# A minibinder for a Micrococcus ferredoxin subunit

The surface this binder covers is made mostly of loops, where neighbouring tryptophan, leucine and histidine side chains sit beside several glutamates. It belongs to the ferredoxin subunit of 3-phenylpropionate/trans-cinnamate dioxygenase from Micrococcus.

Target sequence: MTDTAATENAEIHVGAATDLPEGQGLVVPTGTTGHWDDIAVFHTQDGRFHAVDDSCTHGDVSLAEGELEEDTIECWLHGSAFCLTDGKPQCLPATEPIGVHRVEERDGQLYLTVVDKKQK

Starting binder, 93 residues: QRVYYERISDPDQIQYILNTLRQGREEKVRRIVEKLIRQVARRRGLDAPFRVTRMRREGDRYYFEARAIGRPASASFSIRPSDRTAEVRIRAQ

The two are predicted to dock like this:
């Protein structure tokens, strides 16, 4: 993939917002998105939705199975936590960010847009 | 019957579990242990969720006992803070 590829991929219908209760996450698999990783979608307590790469950058386990706290997701394996808005690790042992994607609620339905990372 | 044993050698995982125990977050540590047991069981071809049914301390070691959901299997996890030893045992019938 080129590092200049547009970040404007087509929207993917994920499902009804009511199927993802506050405080929970779900996984949208690579077979659905074409993304290199599964994508975790979270419904945070402030009523917002977030989408991030599902693999913890330290331990390579599903972040959707982790502990959701306000606007961070904490990996169950080692306790690495990531900010859901920018993907940056908030504590050790993780040092590498996770990818962040766009998810929007419209008319009670969730739509995901995959955002490809720029290559260095 | 089959019995599987696995020593947990990942120091970051051990530290995370110990920190969670020290914080008194009992329900959180139970969830971590359940996921760890499932990960170990999956490596042995037993892909089922586990529920921790008992947590206790004997001396300086914590014990978690668990049962598989929908399968005739049980597991235990134990961890000793003083020497950071931790292990999973799984009994499948």
């Amino acid at each position: 993939m080129t590092d200049t590829a547009a970040t404007e991929n087509a929207e993917i219908h994920v499902g009804a917002a009511t199927d993802l209760p506050e405080g929970q996450g779900l996984v949208v698999p690579t077979g659905t998105t074409g993304h290199w990783d599964d994508i975790a979608v979270f419904h945070t307590q402030d009523g917002r939705f977030h989408a991030v790469d599902d693999s913890c950058t330290h331990g390579d386990v599903s972040l959707a199975e982790g502990e959701l706290e306000e606007d961070t997701i904490e990996c169950w394996l080692h306790g690495s936590a990531f900010c859901l808005t920018d993907g940056k690790p908030q504590c050790l042992p993780a040092t590498e960010p996770i990818g962040v994607h766009r998810v929007e609620e419209r008319d009670g339905q969730l739509y995901l847009t995959v955002v490809d990372k720029k290559q260095k | 019957q089959r019995v599987y044993y696995e020593r947990i050698s990942d120091p970051d995982q051990i530290q995370y579990i110990l920190n969670t125990l020290r914080q008194g977050r009992e329900e959180k540590v139970r969830r971590i242990v359940e996921k760890l047991i499932r990960q170990v069981a999956r490596r042995r071809g037993l892909d089922a969720p586990f529920r921790v049914t008992r947590m206790r301390r004997e001396g300086d070691r914590y014990y978690f006992e668990a049962r598989a959901i929908g399968r005739p299997a049980s597991a235990s996890f134990s961890i000793r803070p003083s020497d950071r030893t931790a292990e999973v045992r799984i009994r499948a019938q």

Initially, the binder's first helix lies against target residues E74 and W76 to G79, while its second faces target E65, E67 and W76. All structures here, and all verdicts on how a swap affects binding, come from computation rather than measurement.

## Trial 1

Swapping Y to F at position 16, R to P at position 31 and L to G at position 36 gives a large predicted loss. Binder Y16 originally hydrogen-bonds to target E74, R31 pairs with target E67, and L36 grazes target W76. The variant cannot be placed reliably, perhaps because proline and glycine both disfavour the second helix.

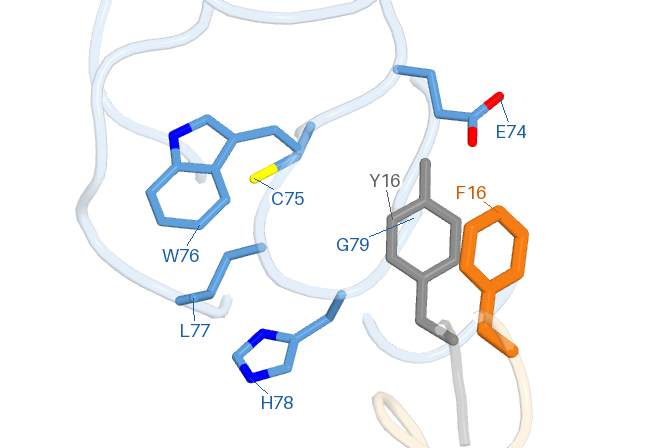
Y to F at position 16, overlaid on the earlier pose, with the old side chain gray, the new one orange and target E74 to G79 blue. Here and below, any dashes link polar atoms that lie close in one sampled model; the text follows the consensus of the predictions, so the two can differ.

## Trial 2

Y to D at position 16 and K to Y at position 35 are predicted to weaken binding greatly. The binder gives up a ring covering target W76 to G79 and a lysine against target E65 and W76, and no dependable pose remains. Aspartate may also be repelled by target E74.

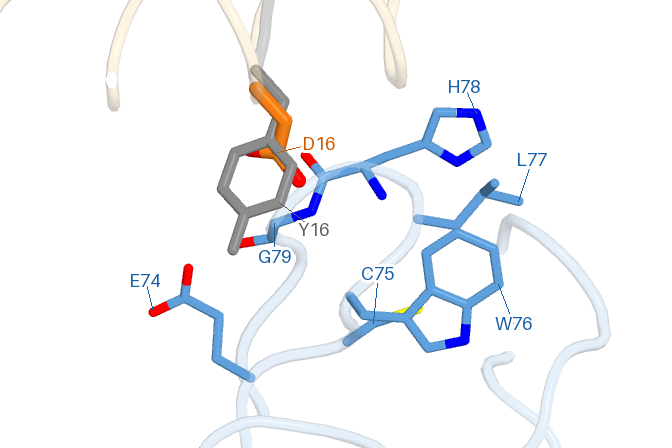
Y to D at position 16, laid onto the earlier pose beside target E74 to G79.

## Trial 3

Together, Y to M at position 16 and K to V at position 35 are predicted to be strongly deleterious. The new contacts are uncertain. Methionine may fit target W76 to G79 less well than a flat ring, and valine is a poor helix former.

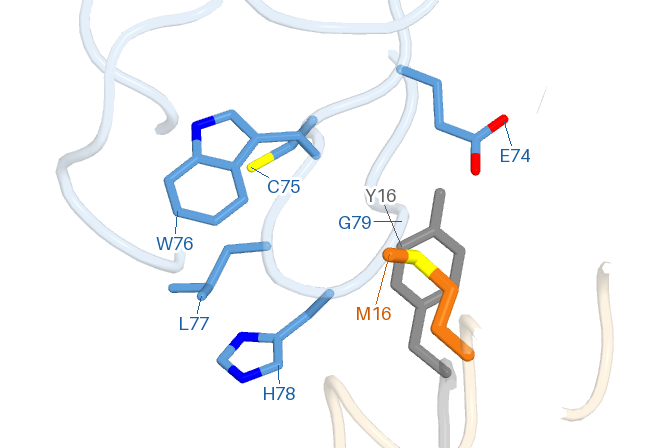
Y to M at position 16, with target E74 to G79.

## Trial 4

Q to Y at position 13 and R to Y at position 25 are predicted to destabilize the complex severely. Binder Q13 only brushes target W76, L77 and H78, while R25 reaches from a loop to target E69. Losing that salt bridge may matter, but without a trustworthy pose the cause stays open.

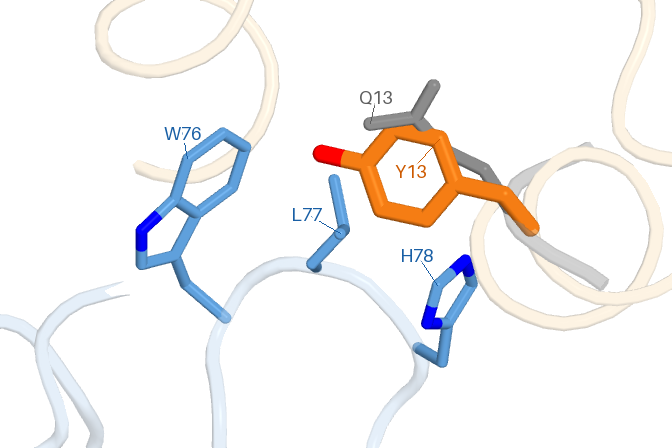
Q to Y at position 13, overlaid on the earlier pose near target W76, L77 and H78.

## Trial 5

The swaps D to K at position 12, Y to L at position 16 and K to L at position 28 bring a large predicted loss. Binder D12 originally rests on target H78, and both Y16 and K28 make polar contacts with target E74. Leucines can supply neither polar contact, which may be why no clear pose emerges.

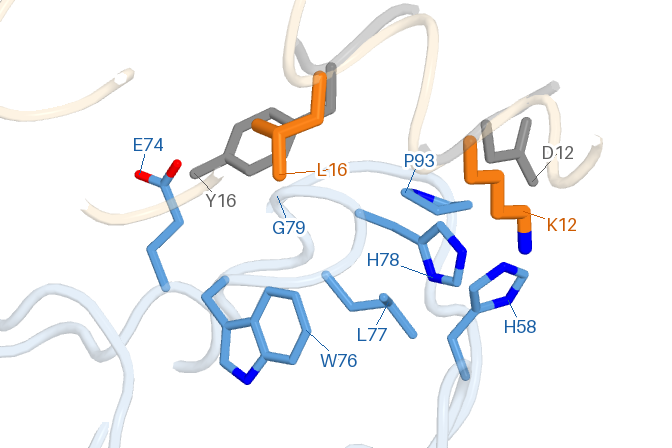
Y to L at position 16 and D to K at position 12 on the earlier pose, near target E74, H78 and P93.

## Trial 6

Q to F at position 13 and Y to F at position 16 are predicted to strengthen binding. In the binder's first helix, F13 now packs against target L77, and F16 covers target L77, H78 and G79. Binder D12 also reaches target P93.

The hydrogen bond to target E74 disappears, as do binder R25's salt bridge to target E69 and K28's packing on target E67. Nonpolar contact around the target's L77 plausibly outweighs these losses. Both swaps carry forward.

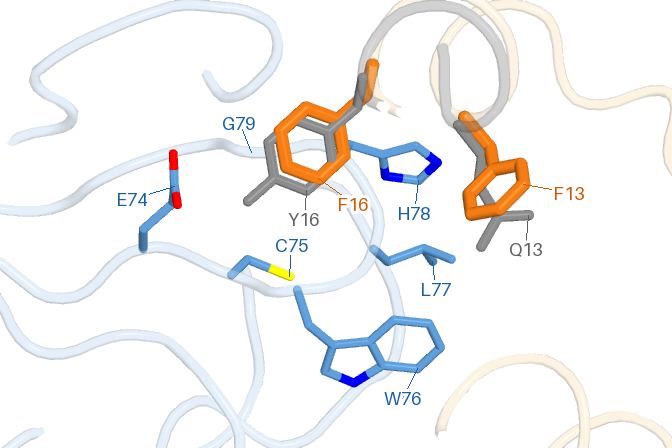
Y to F at position 16 and Q to F at position 13, with target E74 to G79.

## Trial 7

R to K at position 25, K to R at position 35 and Q to K at position 39 are predicted to be neutral. Binder R35 keeps the packing on target E65 and W76 and adds a hydrogen bond to E65's backbone. Binder K39 settles against target V61 and W76, while position 25 still lacks a steady partner. The extra contacts bring no clear advantage, and the swaps are dropped.

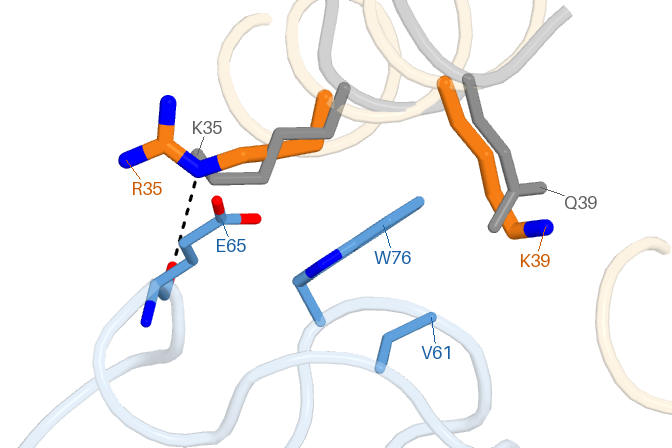
K to R at position 35 and Q to K at position 39, with target V61, E65 and W76.

## Trial 8

With Q to D at position 15, K to L at position 35 and Q to R at position 39, there is a predicted gain. Binder L35 touches target E65 and W76 as lysine did, but may suit the tryptophan ring better. Binder R39 also rests on W76, and position 15 makes no lasting contact.

Target E67 now pairs with binder R25 and K28 instead of R31. No single swap can take the credit, and all three carry forward.

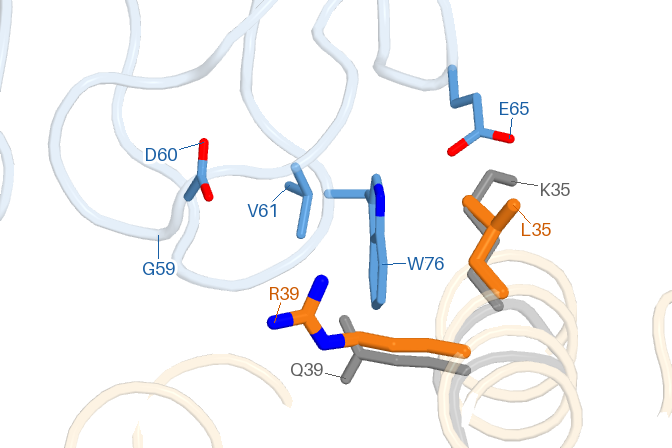
K to L at position 35 and Q to R at position 39, near target V61, E65 and W76.

## Trial 9

I to V at position 8, D to E at position 12 and F to N at position 13 are predicted to weaken binding sharply. Beforehand, binder I8 has no steady contact, while D12 hydrogen-bonds to target H58 and touches H78 and P93. The variant has no reliable pose; small, polar asparagine is probably a poor replacement for the ring against target L77.

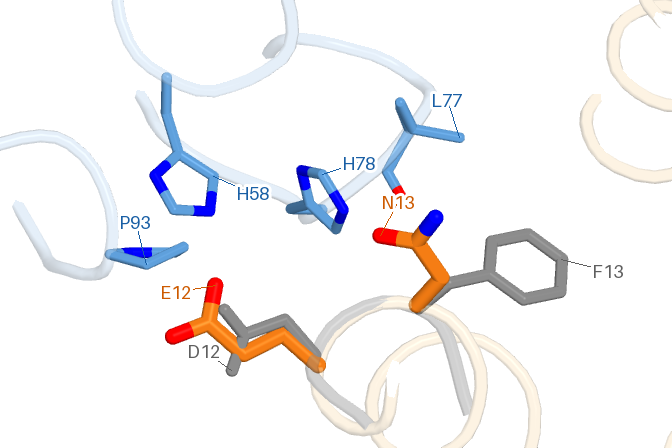
D to E at position 12 and F to N at position 13 on the earlier pose, with target H58, L77, H78 and P93.

## Trial 10

Swapping D to L at position 12, R to K at position 30 and P to E at position 49 is predicted to be beneficial. Binder L12 loses the hydrogen bond to target H58 but still packs against H78 and P93, rings that may prefer a nonpolar neighbour. Binder R38 gains a salt bridge to target E65. Positions 30 and 49 make no steady contact, though they could act indirectly. This becomes the best design so far.

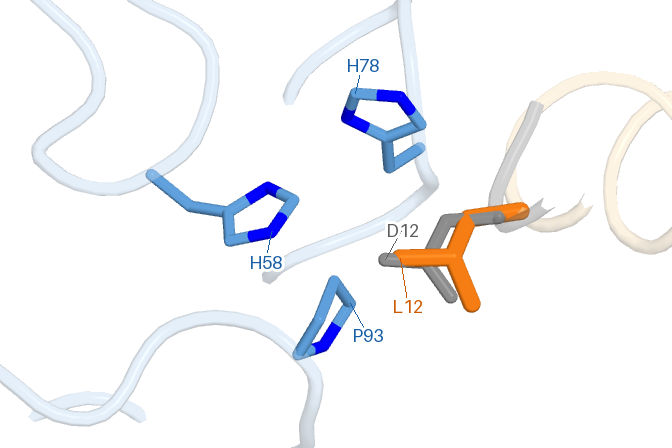
D to L at position 12, with target H58, H78 and P93.

## Trial 11

K to H at position 28, L to I at position 36 and R to N at position 38 produce a large predicted loss. Binder H28 hydrogen-bonds to target E67 but lacks lysine's salt bridges to E67 and E74, and N38 lets go of target E65. Binder I32 and I36 gain packing on target W76 and R25 pairs with target E74, yet contacts with target L77 and P93 fade. Removing two positive charges is a likely cause.

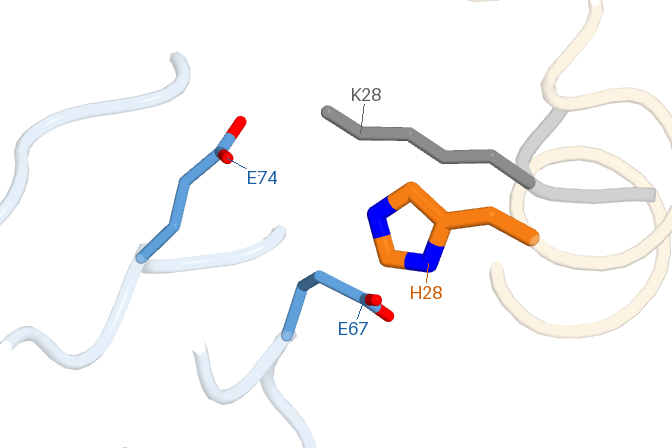
K to H at position 28, with target E67 and E74.

## Trial 12

K to R at position 28, L to K at position 35 and R to Y at position 39 are predicted to destabilize the complex. Binder R28 keeps the salt bridges to target E67 and E74, K35 keeps leucine's neighbours, and Y39 lies on target W76. Binder R31 replaces R25 at target E67. These similar contacts do not explain the result.

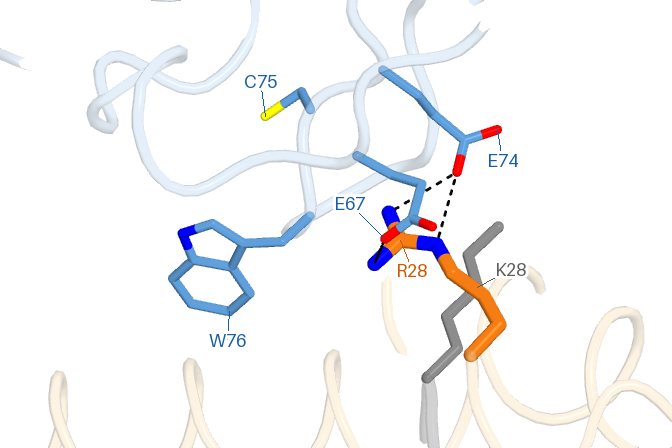
K to R at position 28, near target E67, E74 and W76.

## Trial 13

For L to V at position 12 with K to Q at position 28, the predicted loss is large. No convincing pose forms. The shorter valine may fall short of target H78 and P93, and neutral glutamine cannot form salt bridges with target E67 and E74.

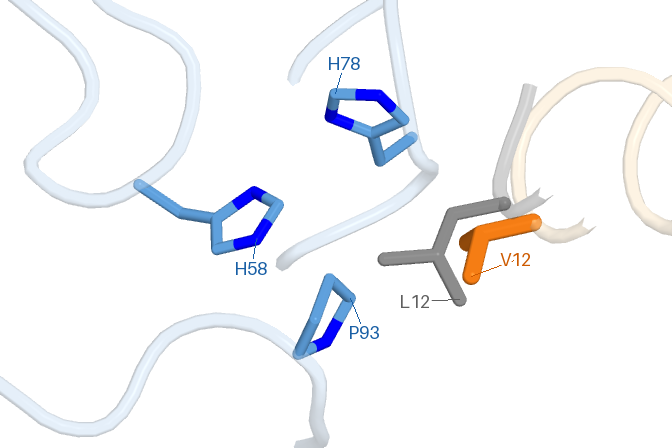
L to V at position 12, overlaid on the earlier pose with target H58, H78 and P93.

## Trial 14

F to V at position 13 and L to Y at position 35 are predicted to be highly deleterious. Binder V13 still touches target L77 and adds H78, while Y35 leaves target E65 to lie on V61, W76 and L77. The second helix gains further packing, but binder D10 stops packing on target H78. The contacts offer no clear explanation, although the bulkier tyrosine may shift the fit.

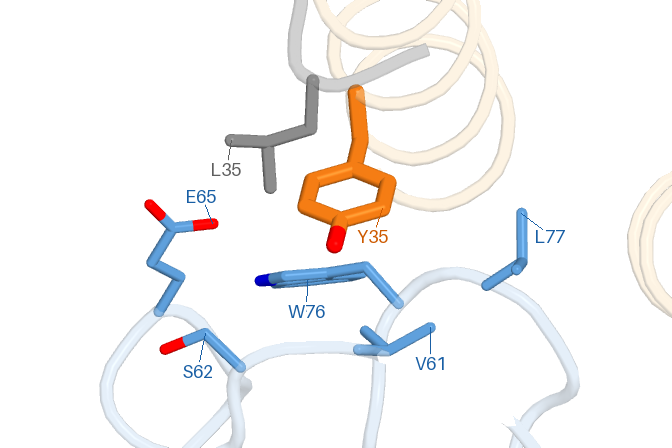
L to Y at position 35, near target V61, E65, W76 and L77.

## Trial 15

L to R at position 12, F to V at position 16 and K to R at position 28 are predicted to weaken binding greatly. In the best design so far, F16 spans target E74 and W76 to G79, probably too broad a patch for valine. Arginine also puts charge where binder L12 meets target P93. The variant's placement is uncertain.

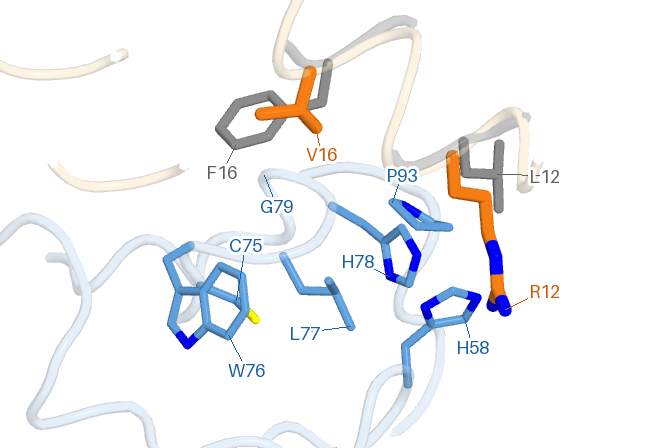
F to V at position 16 and L to R at position 12 on the earlier pose, near target W76 to G79 and P93.

## Trial 16

Combining T to L at position 20, L to K at position 35 and R to K at position 38 gives a large predicted loss. Binder position 20 still has no steady contact, and K35 retains target E65 and W76. Despite keeping its charge, binder K38 loses the salt bridge to E65, perhaps through shorter reach. The first helix also loses packing, at L12 against target P93 and at F16 against target E74 and W76.

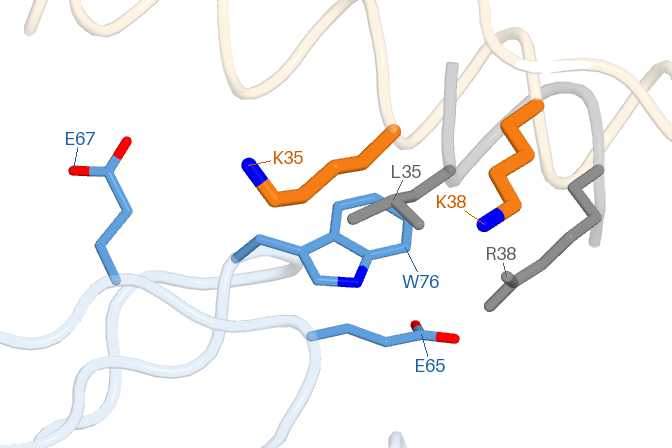
L to K at position 35 and R to K at position 38, with target E65, E67 and W76.

## Trial 17

L to Y at position 12, F to T at position 16 and L to F at position 35 are predicted to destabilize the complex severely. The binder cannot be positioned with confidence. Threonine may leave the patch around target L77 uncovered, while the new rings may crowd target P93 and W76.

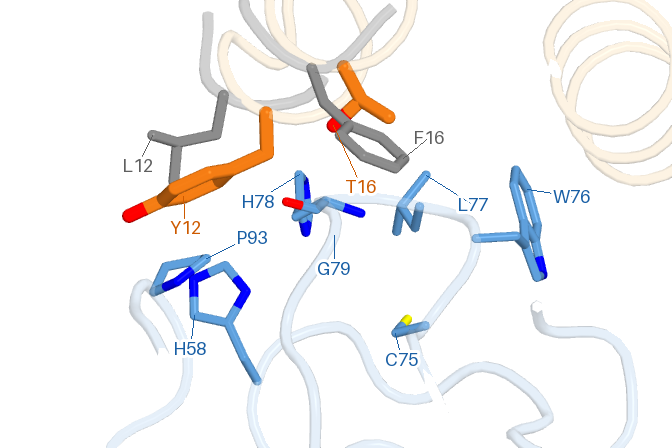
F to T at position 16 and L to Y at position 12 on the earlier pose, near target W76 to G79 and P93.

## Trial 18

D to E at position 10, F to V at position 16 and L to I at position 35 are predicted to be strongly deleterious. No credible pose results. Losing the ring at position 16 is again a plausible cause, though lengthening binder loop residue D10 could upset its hydrogen bond to target H78, and isoleucine could fit target W76 differently.

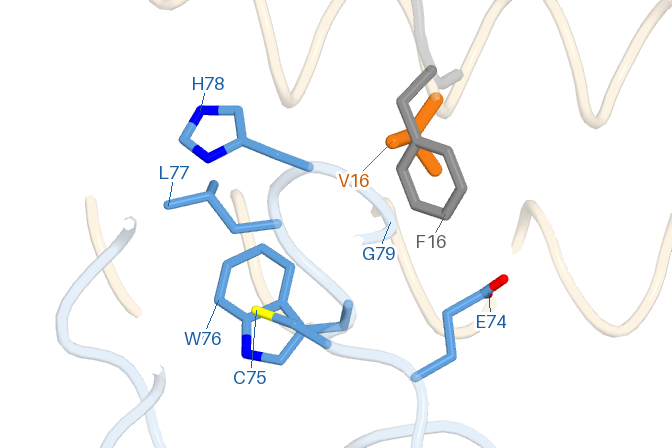
F to V at position 16, laid onto the earlier pose beside target E74 to G79.

## Trial 19

R to Y at position 25 and K to N at position 28 lead to a large predicted loss. Both original binder residues pair with target E67, and K28 also with target E74. The variant lacks a dependable pose, consistent with a need for positive charge opposite these glutamates.

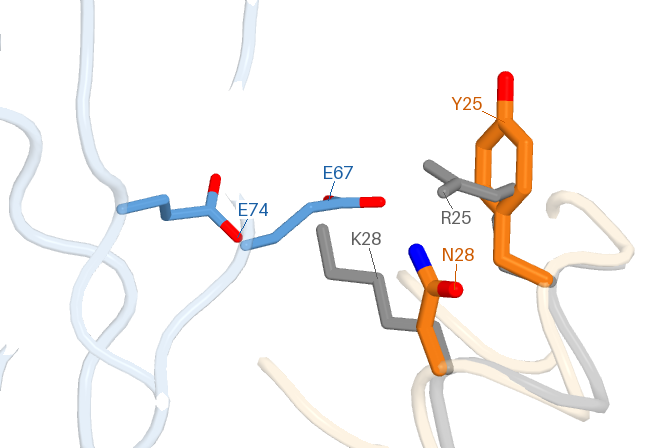
K to N at position 28 and R to Y at position 25 on the earlier pose, with target E67 and E74.

## The resulting design

The best design overall comes from trial 10 and includes the swaps from trials 6 and 8. Its predicted gain over the start is large, and its interface is modelled with confidence.

Final sequence: QRVYYERISDPLFIDFILNTLRQGREEKVKRIVELLIRRVARRRGLDAEFRVTRMRREGDRYYFEARAIGRPASASFSIRPSDRTAEVRIRAQ

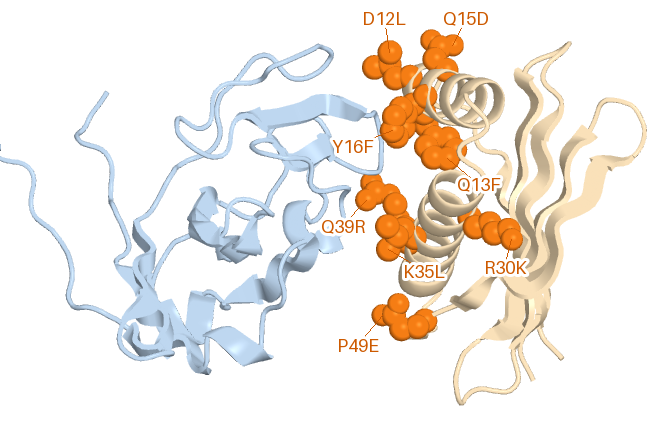
The final complex, with the target pale blue, the binder pale orange and side chains that differ from the start as orange spheres.

## What this target wants

The predictions favor a nonpolar face on the binder's first helix: L12 against target H78 and P93, F13 against target L77, and F16 across target E74 and W76 to G79. Just before this helix, binder D10 hydrogen-bonds to target H78.

Elsewhere they favor leucine at position 35 against target W76 and E65, with positive charges facing the glutamates. Binder R25 pairs with target E67, K28 with target E67 and E74, and R38 with target E65.

Because the swaps come in groups, each preference is an inference. Within that limit, the predictions argue against non-aromatic residues at position 16, small ones at 13, aromatic rings at 35, uncharged residues at 28, and proline or glycine within the second helix.